The target is a putative pyridoxamine 5'-phosphate oxidase domain-containing protein from Nocardioidaceae.

Target sequence: MTAALVAESARRSRVCWLSYAYDEAGDRVRVEGRLVWHLWHEDALVVLSCPGPAEQVLPGIDRTGRVEVTMRSKDTKGRLLTWTGMVEVVEVGTASWSGHVEALLGVRLNLPDVDAAREDWAEHGIIVRIRPLPAPVG

Starting minibinder, our first baseline: PLEILEQMNPAGEKLKDQPDYEIAKKELKEGIKDILADNGVTLSEEIIEDIAESILLYLRERQ

Modelled complex:
């Protein structure tokens, strides 16, 4: 599994599946195979969690350190590619937040009001960067 | 109300056992278009096909 294969697959697809676990109220909660919109941006998979019909809500994504990502790889004749990534939450109110929001807006089709989306995401959204972990050799 | 992507999972589940892949893909693409239209969203045919192919592959590999 190479970083180039991950990046190419992420650039050429629009959706992927996330699987992860997080702690809530003393329980280990698993999210398995959650279909999400994604963007490959600056060497990481970027995912927005925000209420609304055109987006997705990812419970606990800001409280998990690792996620399994499954996506289609066109370079492997359409086979699925599954890789593990480290989760980093993008902090609202930073230049990084603004840059990620603009990148996400650039690929969102049919948003009726981009200014409303910016405000909504800042108030209710979570943006994470998921960077691939090195795969074990062999 | 369900998110757009959450509506696509049931559409794919109905078709995962269809033995003719091209029929399954065609029907799933039509279902995705209906879901998008119901939510005021338009995507290119190329994107809709990519989503349909991805969903069918995922569901069939999880059987």
């Amino acid at each position: 599994m190479t970083a180039a294969l991950v990046a190419e697959s992420a650039r050429r697809s629009r959706v992927c599946w996330l699987s992860y676990a997080y702690d809530e109220a003393g329980d280990r909660v698993r999210v398995e195979g959650r279909l999400v919109w994604h963007l490959w941006h600056e060497d990481a998979l970027v995912v927005l969690s925000c209420p609304g019909p055109a987006e997705q809500v990812l419970p606990g994504i800001d409280r998990t350190g690792r996620v399994e990502v499954t996506m289609r790889s066109k370079d492997t004749k359409g086979r699925l590619l599954t890789w593990t990534g480290m989760v980093e939450v993008v902090e609202v109110g930073t230049a990084s937040w603004s840059g990620h929001v603009e990148a996400l807006l650039g690929v969102r089709l049919n948003l009726p009001d981009v200014d409303a989306a910016r405000e909504d995401w800042a108030e209710h959204g979570i943006i994470v960067r998921i960077r691939p972990l090195p795969a074990p050799v062999g | 109300p369900l998110e757009i992507l959450e509506q696509m999972n049931p559409a794919g589940e109905k078709l995962k056992d269809q033995p003719d892949y091209e029929i399954a893909k065609k029907e799933l693409k039509e279902g995705i278009k209906d879901i998008l239209a119901d939510n005021g969203v338009t995507l290119s045919e190329e994107i809709i096909e990519d989503i349909a192919e991805s969903i069918l592959l995922y569901l069939r590999e999880r059987q």

Every structure and binding change we discuss is a computer prediction, not a measurement.

## Variant 1: S54N and L57R

We begin in the binder's third helix, where S54 rests on target W17, and L57 lies against target R72, G78, R79 and L80. Here is the predicted call for S54N with L57R: binding is sharply down. No reliable bound arrangement emerges. An arginine beside the target's arginines could be repelled, but we can't separate the two edits.

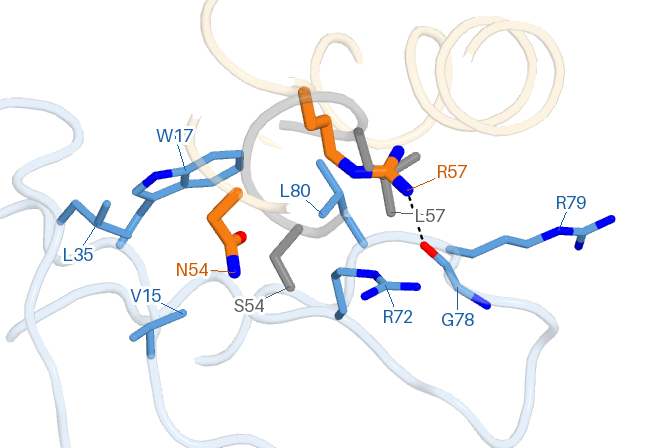
S54N and L57R near target W17, R72 and L80, with old side chains gray, new ones orange and target residues blue. In every panel, a dashed line is a polar contact in that particular model; a bond that most other predictions lack is treated as absent in the text.

## Variant 2: N39Q and L57D

N39, in the second helix, only grazes target P53, while L57 lies along target R72, G78, R79 and L80. We look at N39Q with L57D, and the predicted call is greatly reduced binding. The model cannot place this binder with confidence, and the contacts don't tell us why.

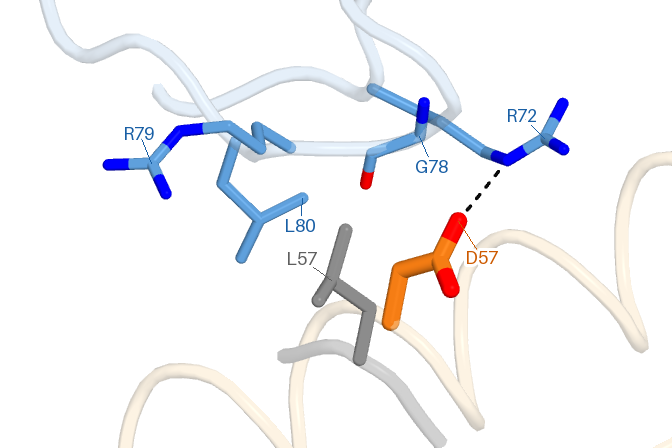
L57D beside target R72, G78, R79 and L80.

## Variant 3: S54T and L57D

Again we replace S54, on target W17, and L57, on the patch around target R72 and L80. With S54T and L57D, the binder is predicted to bind more tightly, and this becomes the baseline. T54 touches target V15, while D57 forms a salt bridge with target R72 and keeps the contact with L80. An added methyl plausibly suits the valine, and an acid the arginine. So L57D alone cannot explain the previous result.

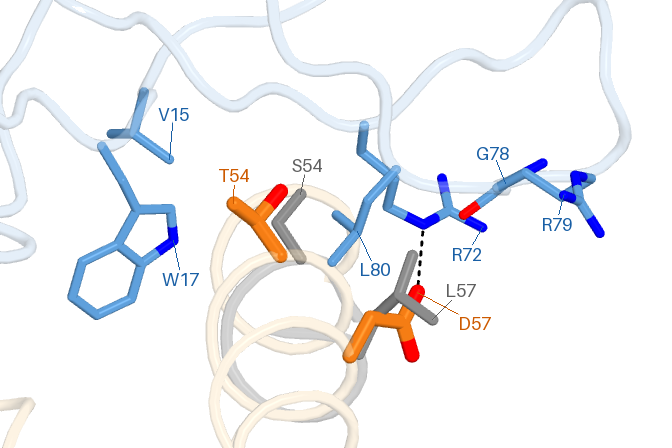
S54T and L57D near target V15, W17, R72 and L80.

## Variant 4: E53Y and E61D

Binder E53 lies against target R72 and pairs with its charge, and binder E61 rests on target L80. For E53Y with E61D, predicted binding is far down, with no dependable pose. Tyrosine cannot keep the salt bridge, and aspartate may not reach the leucine. Either loss could matter.

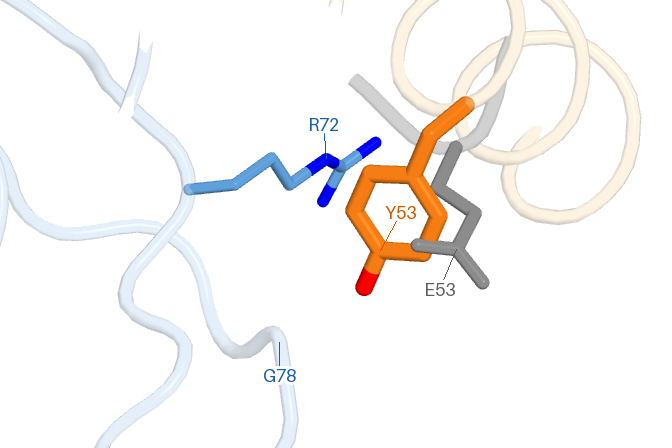
E53Y beside target R72 and G78.

## Variant 5: E3Q and Y58I

E3, near the binder's N-terminus, forms a salt bridge with target R34, touches target E55 and Q56, and hydrogen-bonds to the backbone of target V57. Binder Y58 covers target W17 and T70. The prediction for E3Q with Y58I is a large reduction in binding, and the placement becomes uncertain. Losing the broad aromatic ring is a plausible cause, though this pair doesn't isolate it.

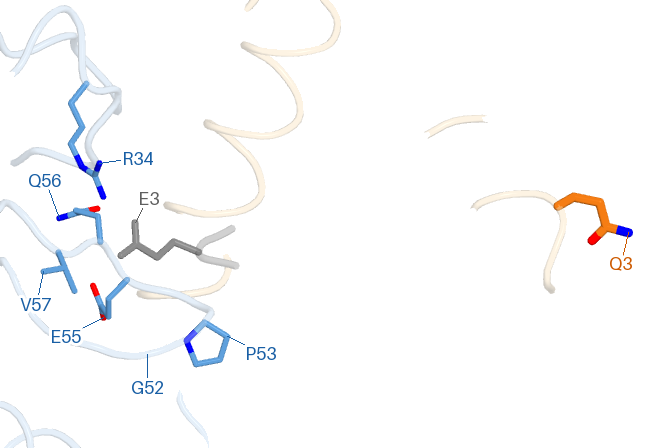
E3Q, overlaid on the baseline pose, near target R34, E55, Q56 and V57.

## Variant 6: L5F and R62M

L5, in the first helix, nestles among target V15, L35, V36 and W37, while binder R62 just brushes target T70. With L5F and R62M, the binder appears in the model to bind much less tightly, and no convincing complex forms. Phenylalanine may be too bulky for leucine's niche, although R62M could contribute.

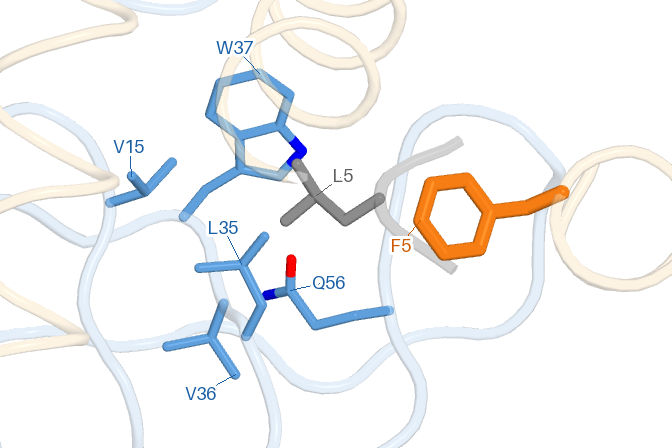
L5F, overlaid on the baseline pose, among target V15, L35, V36 and W37.

## Variant 7: D50Q and I51V

Binder D50 touches target S13, hydrogen-bonds to the R14 backbone and forms a salt bridge with K74. Its neighbor I51 sits on target V15 and W37. Here is the computed call for D50Q with I51V: binding is steeply down, without a trustworthy pose. These edits look conservative, but together they remove a charge and some hydrophobic bulk, both of which this surface probably rewards.

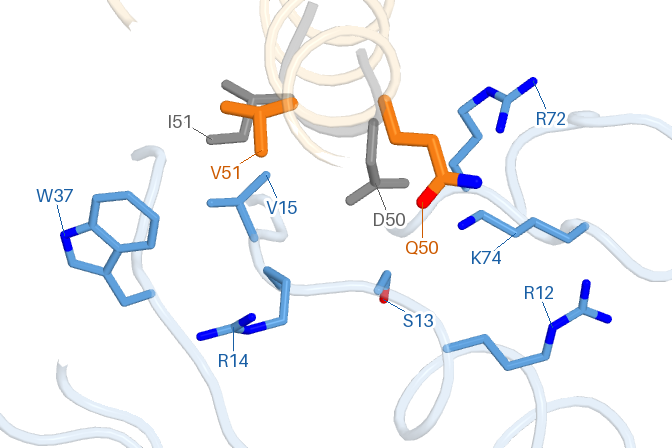
D50Q and I51V, overlaid on the baseline pose, near target R14, V15, W37 and K74.

## Variant 8: D57P and E61Y

Binder D57 pairs with target R72, and both it and binder E61 touch target L80. We look at D57P with E61Y, and the prediction is severely reduced binding. The model finds no clear way to seat it. Proline lacks the backbone NH a helix needs, so distortion of the third helix is a reasonable suspect, with tyrosine's part unknown.

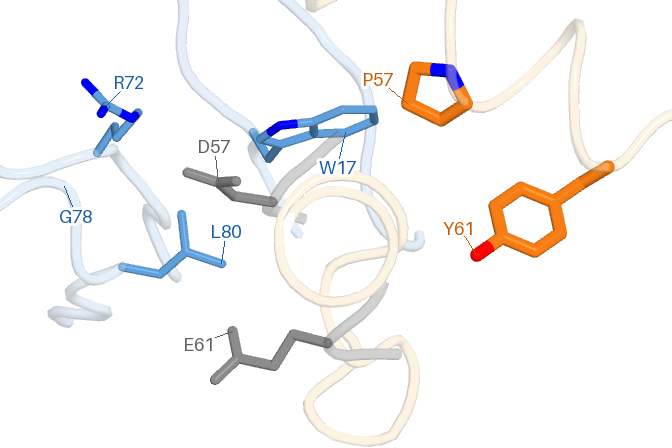
D57P and E61Y, overlaid on the baseline pose, near target R72 and L80.

## Variant 9: I47W and E53D

Binder I47 leans on target R14, and binder E53 forms a salt bridge with target R72. With I47W and E53D, the binder is expected to bind far less tightly, and its position is unresolved. Tryptophan may crowd the surface, or the shorter acid may meet the arginine poorly.

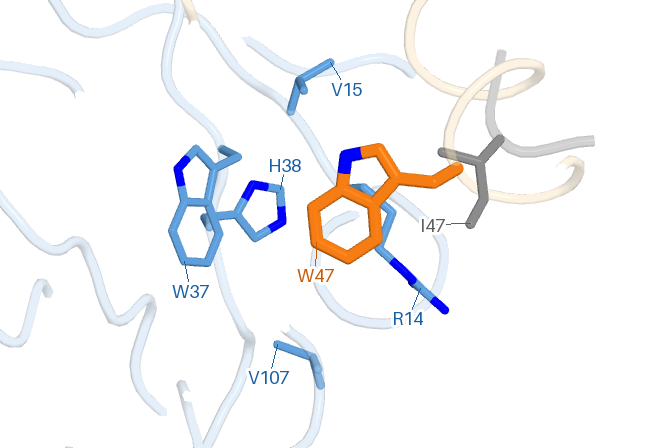
I47W near target R14, V15 and W37.

## Variant 10: D57T and R62Q

D57 engages target R72 and L80, while R62 is in only faint contact with target T70. For D57T with R62Q, computed binding is far down, and we get no reliable complex. Threonine may offer neither aspartate's charge nor leucine's hydrophobic reach, but we cannot rule out the edit at 62.

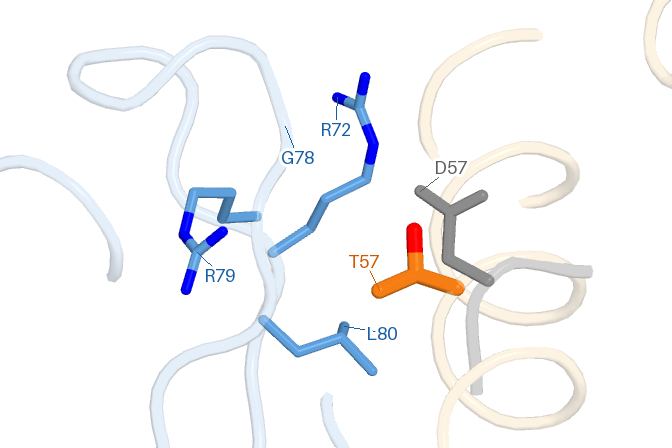
D57T, overlaid on the baseline pose, beside target R72 and L80.

## Variant 11: E3G

We return to E3, with its salt bridge to target R34 and its contacts along target E55, Q56 and V57. The predicted call for E3G is greatly enhanced binding, and it becomes the baseline. G3 only skims target G52, P53 and E55. Elsewhere, binder Y58 gains contact with target L80, and binder E6 loses its salt bridge to R34. These contacts don't readily explain the gain. Perhaps a small, flexible residue lets the N-terminus settle beside the target loop.

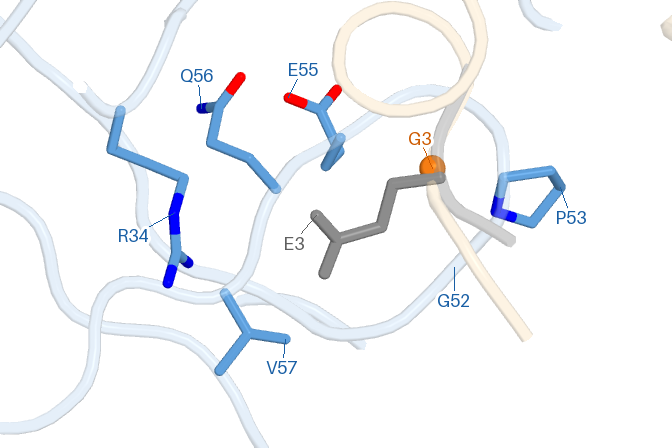
E3G near target R34, G52, P53 and E55.

## Variant 12: T54S

Binder T54 touches target V15 and R72, and makes a backbone hydrogen bond to W17. With T54S, the binder is predicted to bind much less tightly. Serine keeps the hydrogen bond and the R72 contact but loses V15, and binder Y58 comes off target L80. This edit removes just a methyl group, which suggests that the methyl's fit against V15 matters and helped in variant 3.

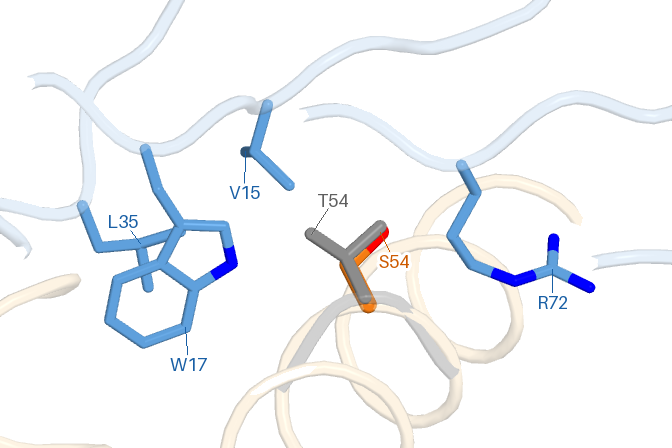
T54S near target V15, W17, L35 and R72.

## Variant 13: L5H

L5 occupies the hydrophobic patch of target V15, L35, V36 and W37. Here is the model's call for L5H: binding is sharply down, with no settled pose. A polar ring probably suits this greasy spot poorly. Taken with the L5F variant, it points to a preference for a flexible aliphatic side chain.

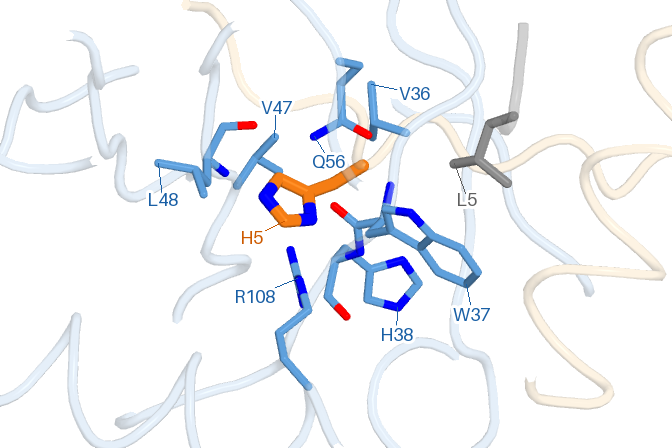
L5H, overlaid on the baseline pose, near target V36, W37 and H38.

## Variant 14: Y58K

Binder Y58 now spreads across target W17, G33, T70 and L80. We look at Y58K, and the predicted call is a large reduction in binding. Lysine still reaches W17 and L80, but it loses G33 and T70, and the binder shifts position. A narrow chain likely cannot cover what the flat ring does, which also fits the Y58I variant.

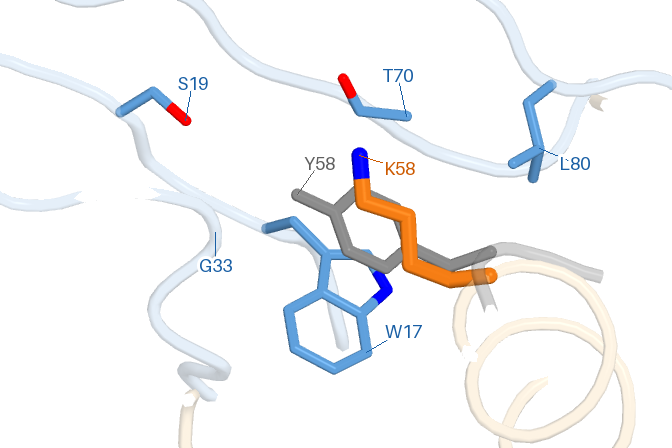
Y58K among target W17, G33, T70 and L80.

## Variant 15: E6D and N9V

In the first helix, E6 has no lasting target contact, and N9 only brushes target W17 and L35. With E6D and N9V, the binder appears in the model to bind more tightly, and we carry both edits forward. D6 forms a salt bridge with target R34, and V9 sits against W17 and L35, though binder T54 loses touch with target R72. Either the charge pair or the added hydrophobic cover could account for the gain.

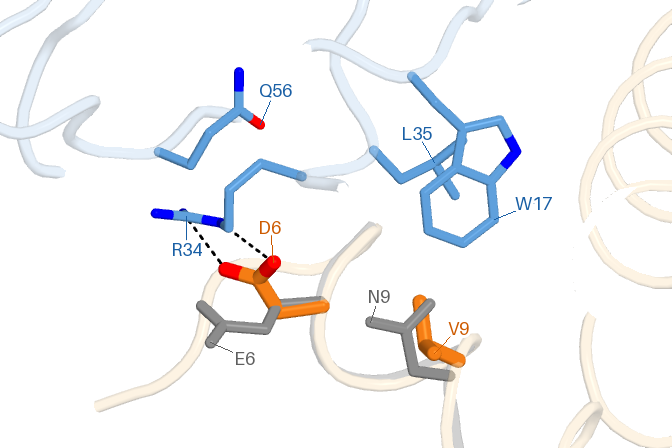
E6D and N9V near target W17, R34 and L35.

## Variant 16: L43N

L43, in the loop before the third helix, lightly touches target W37 and L109. For L43N, predicted binding is far down, and the model cannot confidently dock the binder. Such slight contacts hardly explain so large an effect. The leucine may also support the binder's own fold.

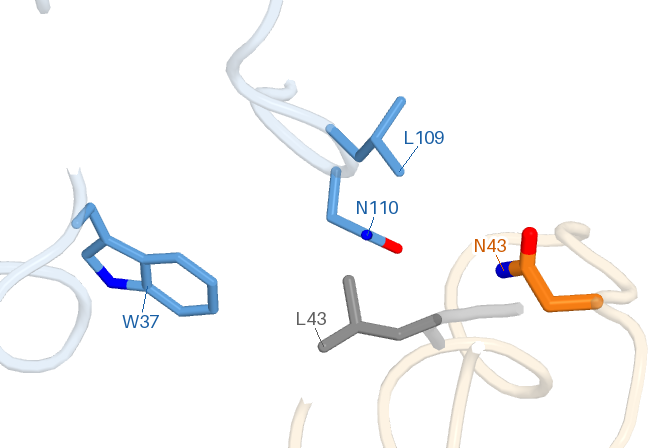
L43N, overlaid on the baseline pose, near target W37, L109 and N110.

## Variant 17: D6E

Binder D6 holds a salt bridge with target R34. We look at D6E, and the prediction is that it does essentially nothing to binding, so the baseline stays. E6 makes no steady target contact, while binder I4 gains one with target P53. The salt bridge seems dispensable, which points to N9V as the likelier source of the gain in variant 15.

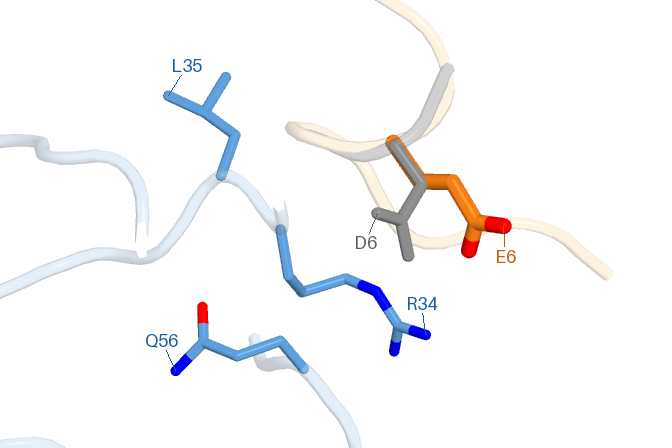
D6E near target R34, L35 and Q56.

## Variant 18: D6E and T42K

D6 pairs with target R34, and binder T42, in a loop, makes a backbone hydrogen bond to target N110. With D6E and T42K, the binder is predicted to bind about as tightly, and again the baseline stays. This time E6 keeps the salt bridge, K42 preserves the hydrogen bond, and binder I4 again meets target P53. A bond made through the backbone plausibly tolerates a different side chain.

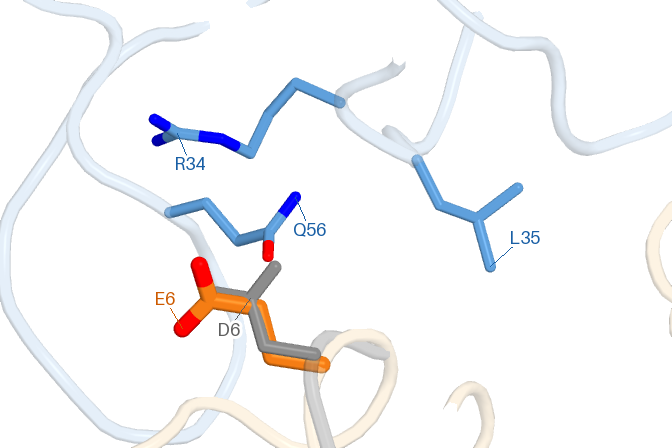
D6E beside target R34, L35 and Q56.

## Variant 19: L43W and I55D

Binder L43 grazes target W37 and L109, while binder I55 lies on target W17 and L35. Here is the predicted call for L43W with I55D: binding is steeply down.

W43 rests on L109, but D55 loses L35 and scarcely reaches W17. Binder I4 loses its backbone hydrogen bond to target P53, and binder D50 its salt bridge to target R72. Binder T54 and D57 pick up R72, and binder E61 meets target L80, evidently without making up the loss. Putting a charge on a hydrophobic patch is the likely problem, though tryptophan may share the blame.

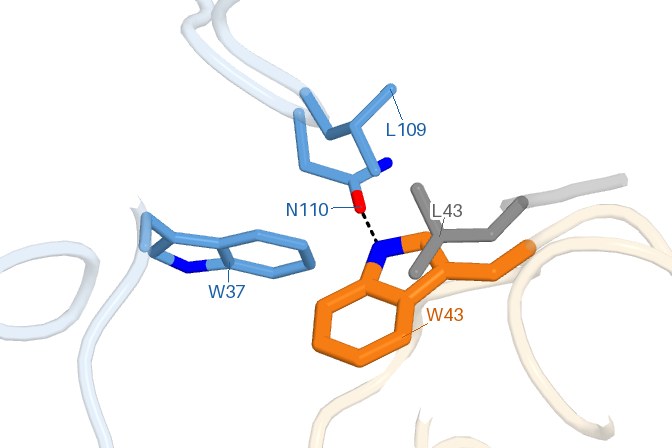
L43W near target W37, L109 and N110.

## What this target wants

The best design is variant 15, which carries E3G, E6D, N9V, S54T and L57D. It has a confidently modelled interface and is predicted to bind far better than the start.

Final sequence: PLGILDQMVPAGEKLKDQPDYEIAKKELKEGIKDILADNGVTLSEEIIEDIAETILDYLRERQ

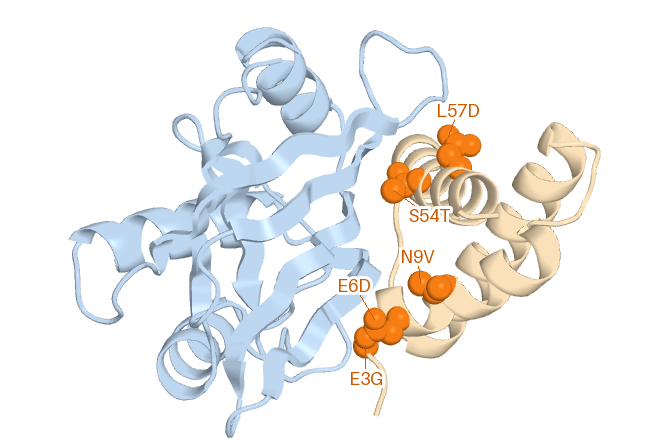
The whole final complex, with the target pale blue, the binder pale orange and side chains that differ from the start as orange spheres.

The predictions favor close hydrophobic cover of the target's strands at V15, W17, L35 and W37. Binder L5, V9, I51 and I55 supply it with aliphatic side chains, T54 adds its methyl, and Y58 lays a ring across target W17 and T70. Single edits give the clearest support for keeping L5, T54 and Y58, along with L43 in the loop.

Around that core, the predictions favor acids facing target R72, supplied in the final design by binder D50 and E53. Binder D57 now mainly touches target L80, and I47 leans on target R14. Backbone hydrogen bonds from binder I4 to target P53 and from binder T42 to target N110 secure the edges. Glycine is preferred at binder position 3, while position 6 accepts either acid and position 42 accepts lysine.

The predictions argue against polar replacements for L5 or L43, against trimming T54, and against giving up the ring at 58. Less certainly, because those edits come in pairs, they also discourage large aromatics at 5 or 47, changes to D50, I51 or E53, a charge at 55, and proline or arginine at 57.